# Reshaping a nanobody against a HEPN domain protein

Let's begin with an arginine. It sits on a helix of our target, a HEPN domain-containing protein from Enterobacterales, in a site where charged side chains surround a patch of leucine, methionine and glycine. Our binder is a 113-residue nanobody.

The target sequence: MMPVTADDFLKSALSFEDCRHEMTLRNRVSRAYYGAYLLARDVQIASKIKAPNGRGGVHAQLIDYYRQEMNPEMGSVSQREIAGLLSMAKVLRTKADYKLNILIPASDGSTAVRCAQDVHLIIKNHG

The starting nanobody: DVQLVESGGGLVQPGGSLRLSCAASESTFSRYARAWYRQGPGEQRELVAVIFLSGSIDYADSVKGRFTISRDNAKNMVYLLMSNLRPEDTAVYYCNRINSTPWGQGTQVTVSS

The predicted pose of the binder on its target:
Amino acid sequence: MMPVTADDFLKSALSFEDCRHEMTLRNRVSRAYYGAYLLARDVQIASKIKAPNGRGGVHAQLIDYYRQEMNPEMGSVSQREIAGLLSMAKVLRTKADYKLNILIPASDGSTAVRCAQDVHLIIKNHG
Amino acid sequence: DVQLVESGGGLVQPGGSLRLSCAASESTFSRYARAWYRQGPGEQRELVAVIFLSGSIDYADSVKGRFTISRDNAKNMVYLLMSNLRPEDTAVYYCNRINSTPWGQGTQVTVSS
Repeated sequence: MMPVTADDFLKSALSFEDCRHEMTLRNRVSRAYYGAYLLARDVQIASKIKAPNGRGGVHAQLIDYYRQEMNPEMGSVSQREIAGLLSMAKVLRTKADYKLNILIPASDGSTAVRCAQDVHLIIKNHG
Repeated sequence: DVQLVESGGGLVQPGGSLRLSCAASESTFSRYARAWYRQGPGEQRELVAVIFLSGSIDYADSVKGRFTISRDNAKNMVYLLMSNLRPEDTAVYYCNRINSTPWGQGTQVTVSS
């Protein structure tokens, strides 16, 4: 039995019901992003094809894997859409995790969750 | 390659309404989430509205309740109905997939008394 999965991260993001508190909103964004990122990473690992060696961290490298359509088992439209969704959610997560001197918009929470839900939907249905 | 043609912009008074249209040339139109962005003078391009694959819709807080995104997959069209326009809505408006290139020319919306 695995302790947690990528789906549990997305479920955690959905469990935050009162995002009027700044840290609750930021936690929703962060959990949603990682729910998408971890699932996309599981798929990349299962493909046995490494993400490209580019500048940026492992998040940017995973996005580039999809943007370059490197998974031969997944259609090109699906991979490009995953790249776009991850990229949008990553920008939101970077604000939520690192930008201490701003208030993030409430829409960042809903947008991050919906990006993650679309990533999960694409991966679930790509077969 | 993909062509995106935005239209419907113009000069309007505060409180007015406009409907923007976006024609996309790609055969896979319905397989992407679609979004409207805007870029004001000297500003970064910002997300305004998105319609996801699930059919879920999200709006920037600044436009929620005033703008409505919709799509017509049979016609490969995305729309943005803008109501109760304010001077701060003045921008060039673009449609696209999420965080994708290329961009169209956009359509100018100017809200001025």

Numbering runs sequentially along each chain, with no antibody scheme. Our arginine is the target's Arg114, and the nanobody's CDR2 loop lies against it.

Every structure and outcome here is a computer's prediction, with no laboratory measurement behind it. Each candidate changes the parent sequence, meaning the best design so far, and is compared with it.

## Ala33Lys + Ile98Tyr

In the binder's CDR1, Ala33 hydrogen-bonds through its backbone to the target's Glu81. In CDR3, Ile98 rests on the target's Gly84, Leu85 and Met88.

Modelling Ala33Lys + Ile98Tyr suggests much poorer binding, with no reliable pose. Both new side chains are larger, so crowding is plausible, but we can't say which is responsible.

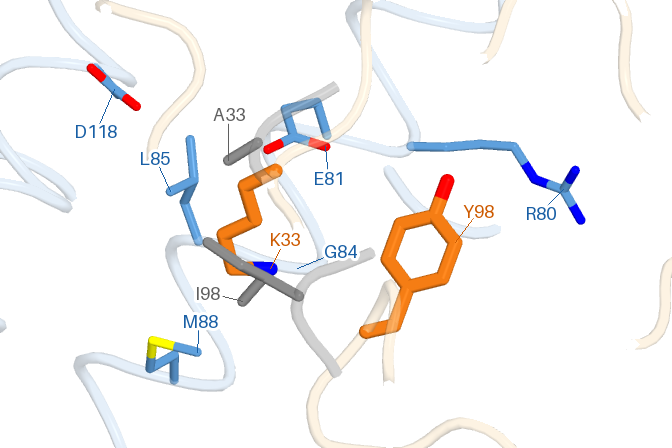
Ile98Tyr and Ala33Lys near Glu81, Gly84, Leu85 and Met88, with old side chains gray, new ones orange and target residues blue. Here and below, any dashes link polar atoms that lie close in one sampled model; the text goes by what most predictions agree on, which may be fewer bonds.

## Tyr32Gln + Leu53Asp + Tyr59Ala

Tyr32, in CDR1, touches the target's Val77 and Glu81 and hydrogen-bonds to Arg80. In CDR2, Leu53 meets the target's Asp118 and Ile122, while Tyr59 grazes Ser107.

Following these changes, the target is expected to be bound far worse, and the pose becomes uncertain. An aspartate facing Asp118 could be repelled, though the lost aromatic rings may also matter.

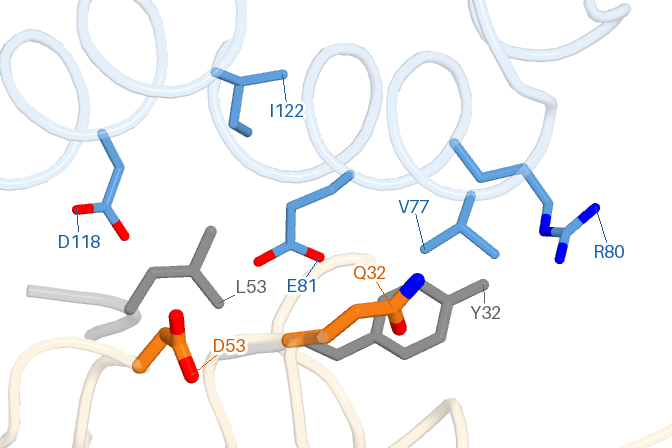
Tyr32Gln and Leu53Asp laid onto the parent's pose, near Val77, Arg80, Glu81, Asp118 and Ile122.

## Ser56Phe

Ser56, in CDR2, lies directly against the target's Arg114.

The Ser56Phe substitution sharply reduces predicted affinity, and no dependable pose emerges. Aromatic rings can stack on arginine, but there may be too little room here.

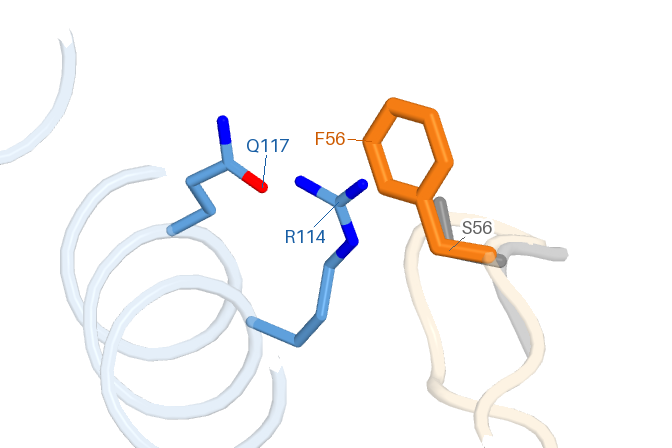
Ser56Phe beside the target's Arg114 and Gln117.

## Ala33Lys + Phe52Ile + Ile57Arg

Along with Ala33, which faces Glu81, two CDR2 residues change. Phe52 nestles among the target's Leu85, Arg114, Cys115 and Asp118, and Ile57's backbone hydrogen-bonds to Arg114.

This trio is predicted to be very unfavorable for binding, with no trustworthy placement. Losing the ring, or adding positive charge near Arg114, could contribute, as could the lysine.

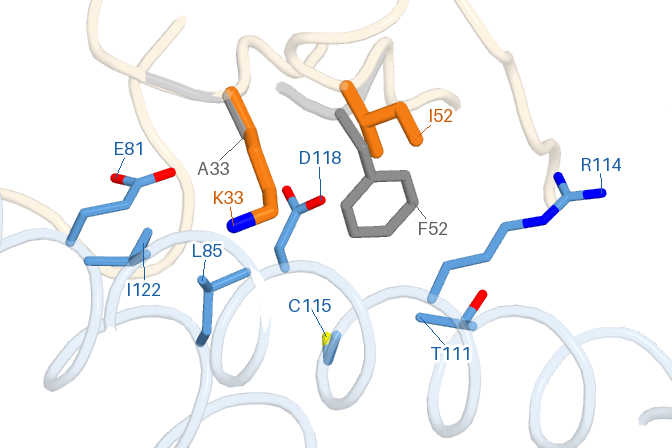
Ala33Lys and Phe52Ile laid onto the parent's pose, near Glu81, Leu85, Arg114, Cys115 and Asp118.

## Phe52His

Now Phe52 changes alone, in its niche between the target's Leu85, Arg114, Cys115 and Asp118.

For this binder, Phe52His greatly hinders predicted binding and leaves the pose unresolved. Histidine keeps a ring, but a smaller, more polar one, so the niche probably needs phenylalanine's broad nonpolar face.

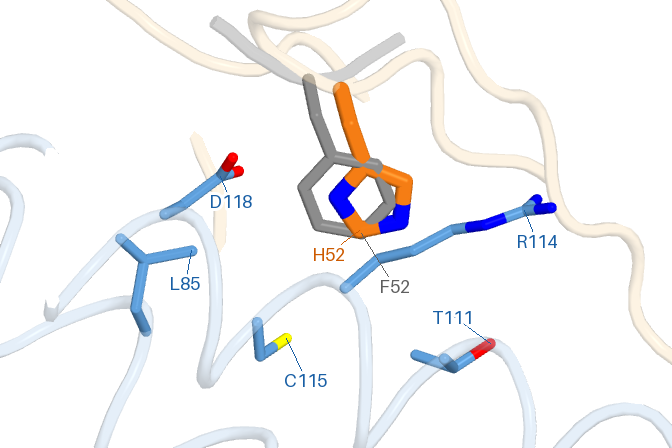
Phe52His among the target's Leu85, Thr111, Arg114, Cys115 and Asp118.

## Ala33Ser + Asp58Asn + Asn99Asp

Ala33 offers Glu81 only its backbone. Asp58, in CDR2, hydrogen-bonds to the target's Ser110 and Thr111 and forms a salt bridge with Arg114. Asn99, in CDR3, touches the target's Met88.

For predicted binding, this combination is beneficial, and it becomes the parent sequence. Ser33 adds a side-chain hydrogen bond to Glu81. Asn58 gives up the salt bridge but still bonds to Ser110 and Thr111, and Asp99 pairs with the target's Arg67. Meanwhile, the binder's Leu53 shifts from Asp118 to Glu81. The new polar contacts may explain the gain, but no single change can take the credit.

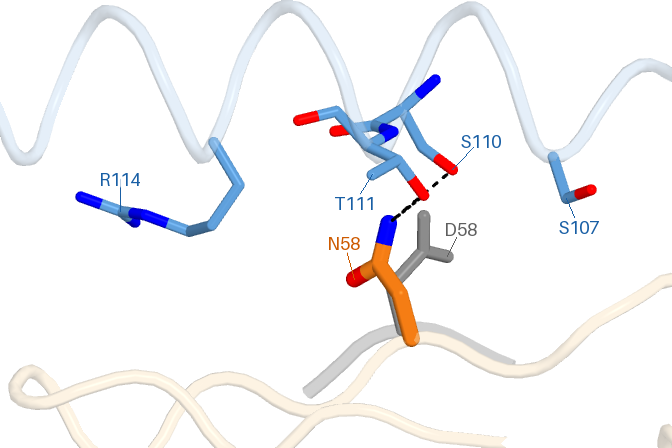
Asp58Asn beside the target's Ser107, Ser110, Thr111 and Arg114.

## Ser56Gly + Asn58Leu

Ser56 leans on the target's Arg114, and Asn58 hydrogen-bonds to Ser110 and Thr111.

Modelling this pair suggests much poorer binding. Gly56 scarcely reaches Arg114, while Leu58 touches Ser110, Thr111 and Arg114 without hydrogen bonds. The binder's Ile98 also loses Leu85. Lost polar bonds and a floppier loop are both possible causes.

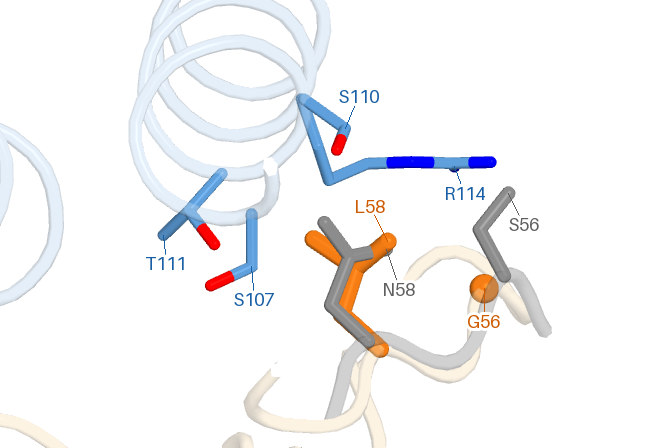
Asn58Leu and Ser56Gly near the target's Ser110, Thr111 and Arg114.

## Leu53Phe

In the parent sequence, CDR2's Leu53 touches only the target's Glu81.

Following Leu53Phe, the target is expected to be bound better, and we carry the change forward. The ring keeps Glu81 and also reaches Asp118, Leu121 and Ile122. It seems to span a gap between helices, covering nonpolar surface that leucine leaves open.

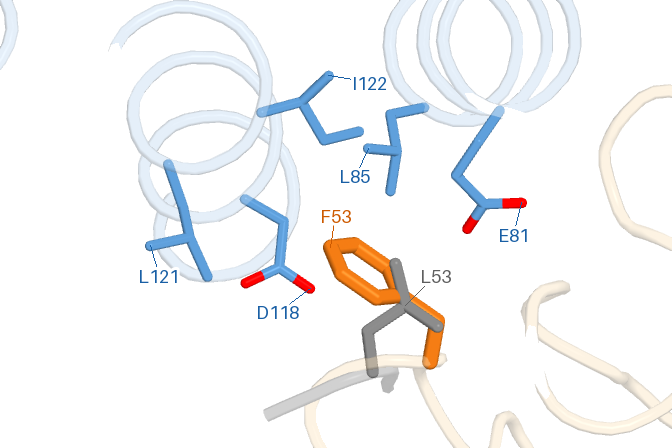
Leu53Phe among the target's Glu81, Asp118, Leu121 and Ile122.

## Tyr32Phe + Phe52Glu

Tyr32 now rests on the target's Val77, and Phe52 on Leu85, Arg114 and Cys115.

These substitutions greatly reduce predicted affinity, and no pose is convincing. Glutamate might pair with Arg114, but it also brings charge into a largely nonpolar niche near Asp118. Given the histidine result, position 52 is the likelier cause.

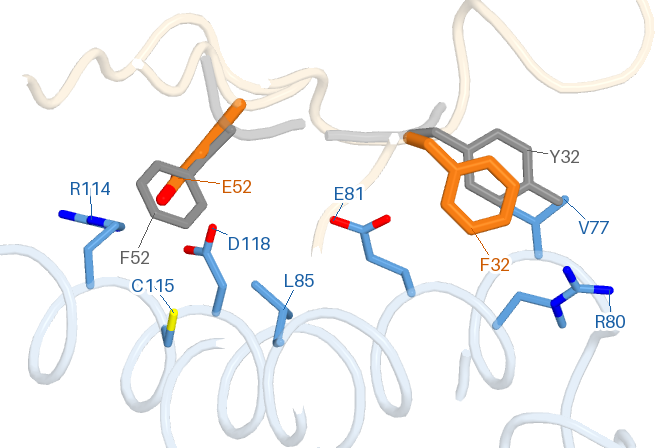
Phe52Glu and Tyr32Phe laid onto the parent's pose, near Val77, Leu85, Arg114, Cys115 and Asp118.

## Ser54Asp

Ser54, in CDR2, hydrogen-bonds to the target's Asp118.

Ser54Asp is predicted to be unfavorable for binding. The aspartate makes a salt bridge with Arg114, but it also sits close to Asp118. Trading a hydrogen bond for that repulsion apparently costs more than the bridge returns.

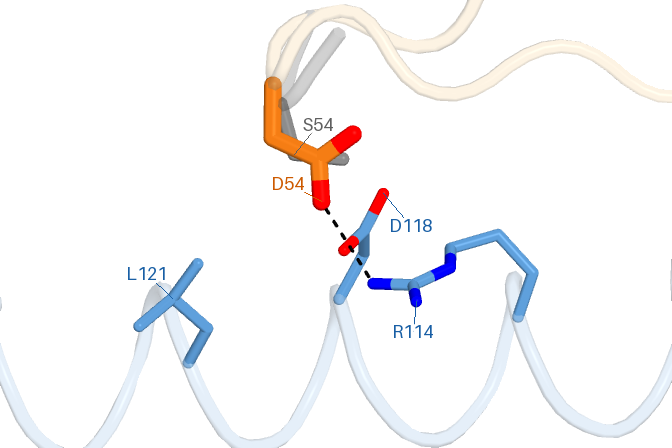
Ser54Asp near the target's Arg114, Asp118 and Leu121.

## Phe53Leu + Asp99Asn

Both positions return to their starting residues. Phe53 spans the target's Glu81, Asp118, Leu121 and Ile122, while Asp99, in this parent's model, only brushes Arg67 and Gly84.

For this binder, the pair strongly hinders predicted binding. Leu53 keeps only Glu81, and the binder's Ser54 loses its bond to Asp118. Asn99 settles on the target's Ser87 and Met88. Losing the ring probably explains at least part of the drop, since we have seen its effect alone.

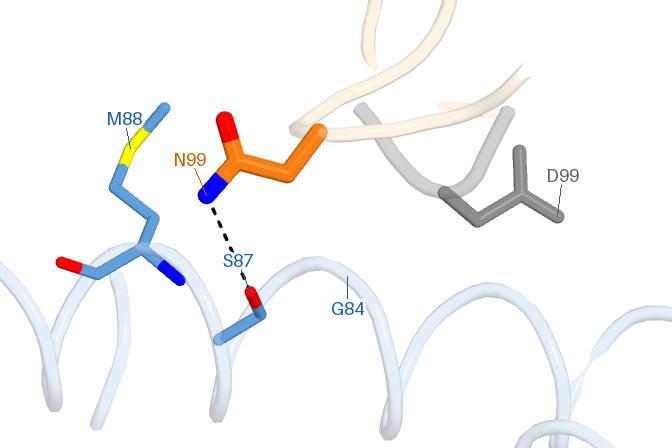
Asp99Asn near the target's Gly84, Ser87 and Met88, with the old binder laid onto the new pose.

## Tyr59His + Arg97Tyr

Tyr59 makes glancing contact with the target's Ser107. Arg97, in CDR3, sits near the target's Arg80, positive beside positive.

For predicted binding, these changes are very harmful. His59 still skims Ser107, and Tyr97 finds no lasting partner. The repulsion is gone, so the contacts don't explain the result.

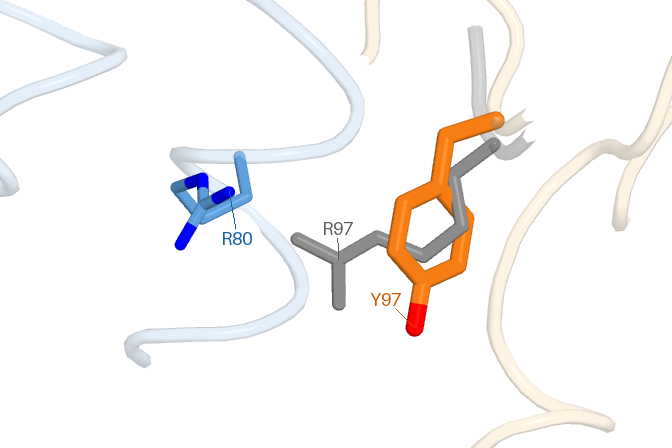
Arg97Tyr near the target's Arg80.

## Arg31Gly + Phe52Ser + Asp99Gly

Arg31, in CDR1, lies on the target's Val77. Phe52 covers Leu85, Arg114 and Cys115, and Asp99 lightly touches Arg67 and Gly84.

Modelling these three changes suggests far poorer binding, with no settled pose. Serine presumably leaves the Phe52 niche empty, and the glycines may loosen two loops.

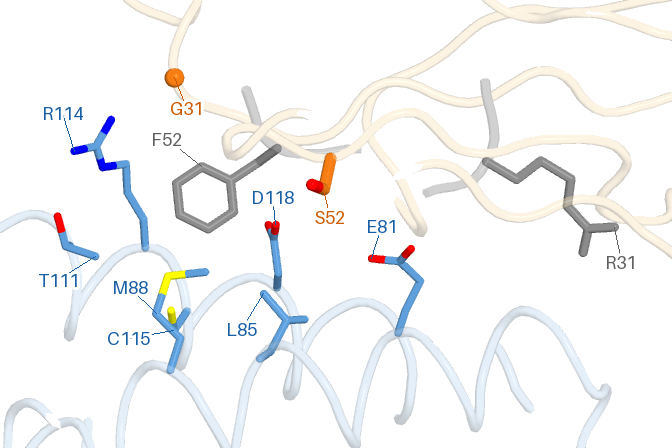
Phe52Ser and Arg31Gly, with target residues including Glu81, Leu85, Arg114 and Cys115.

## Thr28Asn + Thr101Val

Thr28, in CDR1, touches the target's Val77. Thr101, in CDR3, has no consistent target contact.

Following this pair, the target is expected to be bound better, so we have a new parent sequence. Asn28 stays on Val77, Val101 just reaches Arg80, and the binder's Ser100 now rests on Arg67. CDR3 may be seated better, but these small differences don't tell us which change helps.

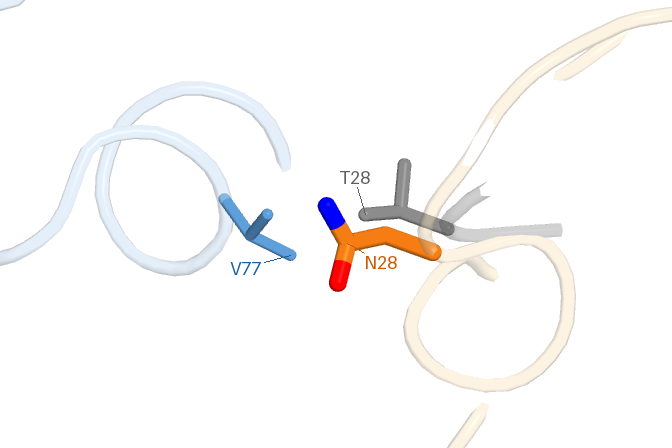
Thr28Asn beside the target's Val77.

## Asp99Tyr

In this parent, Asp99 lies against the target's Arg80 and forms a salt bridge with it.

The Asp99Tyr substitution reduces predicted affinity. Tyrosine lies on the target's Ser87, Met88 and Val91 instead, and the binder's Ser100 loses its hydrogen bond and packing with Arg67. The extra nonpolar contact seemingly can't replace those links to the arginines.

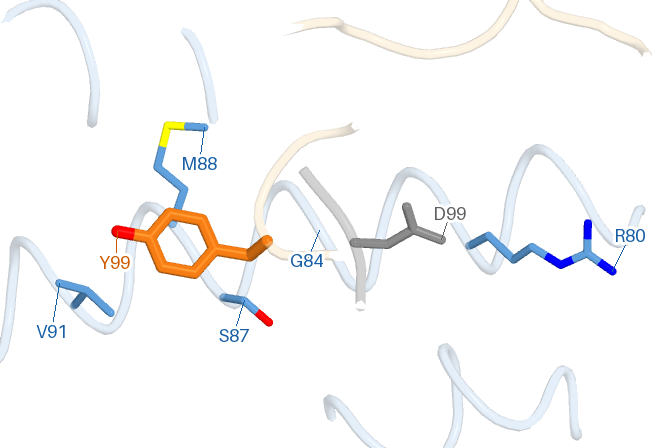
Asp99Tyr near the target's Arg80, Ser87, Met88 and Val91.

## Phe53Tyr

Phe53, remember, reaches the target's Glu81, Asp118, Leu121 and Ile122.

Phe53Tyr is predicted to be unfavorable for binding. Tyrosine keeps the other partners but loses Leu121. Its hydroxyl gains no hydrogen bond and may push the ring away from that nonpolar edge.

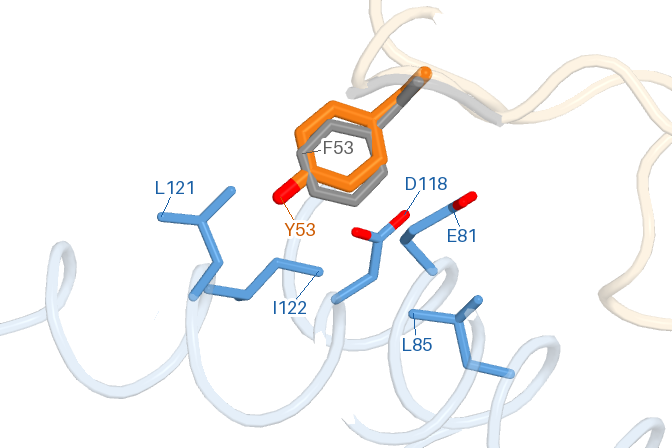
Phe53Tyr among the target's Glu81, Asp118, Leu121 and Ile122.

## Asn58Lys

Asn58 hydrogen-bonds to the target's Ser110 and Thr111.

For this binder, Asn58Lys hinders predicted binding. Lysine touches both residues but bonds to neither, just as leucine did. A short polar side chain probably fits these hydroxyls better, and positive charge near Arg114 may add a penalty.

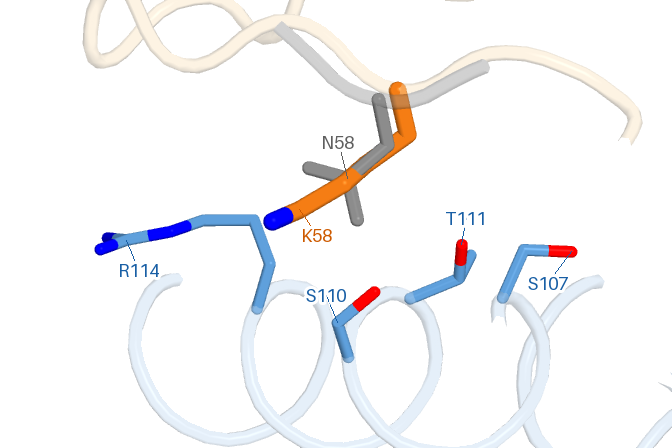
Asn58Lys near the target's Ser110, Thr111 and Arg114.

## Tyr32Phe

Tyr32 rests its ring on the target's Val77.

For predicted binding, Tyr32Phe is essentially inconsequential, and the parent sequence stays. Phe32 keeps Val77, although the binder's Ser100 stops packing against Arg67. The hydroxyl looks dispensable, which further implicates Phe52Glu in the earlier pairing.

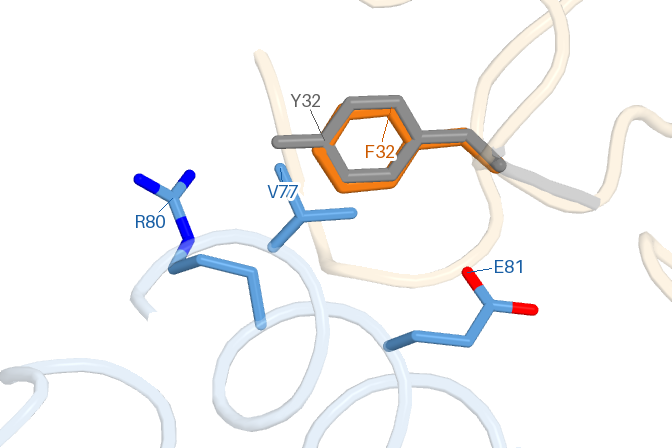
Tyr32Phe near the target's Val77, Arg80 and Glu81.

## The resulting design

The best design carries Thr28Asn + Ala33Ser + Leu53Phe + Asp58Asn + Asn99Asp + Thr101Val. It is predicted to bind far better than the starting nanobody, and its interface is modelled with confidence.

Its sequence: DVQLVESGGGLVQPGGSLRLSCAASESNFSRYSRAWYRQGPGEQRELVAVIFFSGSINYADSVKGRFTISRDNAKNMVYLLMSNLRPEDTAVYYCNRIDSVPWGQGTQVTVSS

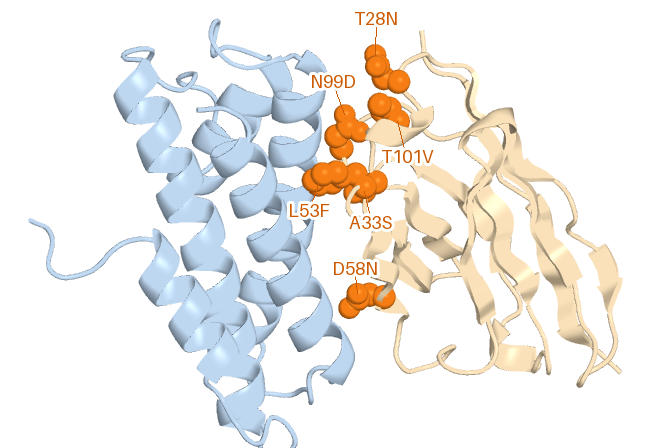
The whole complex, with the target pale blue, the binder pale orange and side chains that differ from the start as orange spheres.

## What this target wants

So what do the predictions favor? At the center, they favor two phenylalanines in CDR2. Phe52 covers the target's Leu85, Arg114 and Cys115, and every candidate replacing it fares far worse. Phe53 reaches Leu121 and Ile122 and outperforms both leucine and tyrosine. Nearby, the binder's Ile98 and framework Leu47 cover the target's Met88, though neither is tested alone.

Around that core, the predictions favor short polar side chains: Ser33 for the target's Glu81, Ser54 for Asp118, Ser56 for Arg114, and Asn58 for Ser110 and Thr111. In CDR3, Asp99 and Ser100 engage the target's Arg80 and Arg67. At the edge, either tyrosine or phenylalanine at binder position 32 serves for Val77.

The predictions argue against bulk at binder positions 56 and 99, lysine at 58, and acid at 54, beside the target's Asp118. And judge each charge by its whole neighborhood. Even a new salt bridge to Arg114, the residue we began with, can accompany weaker predicted binding.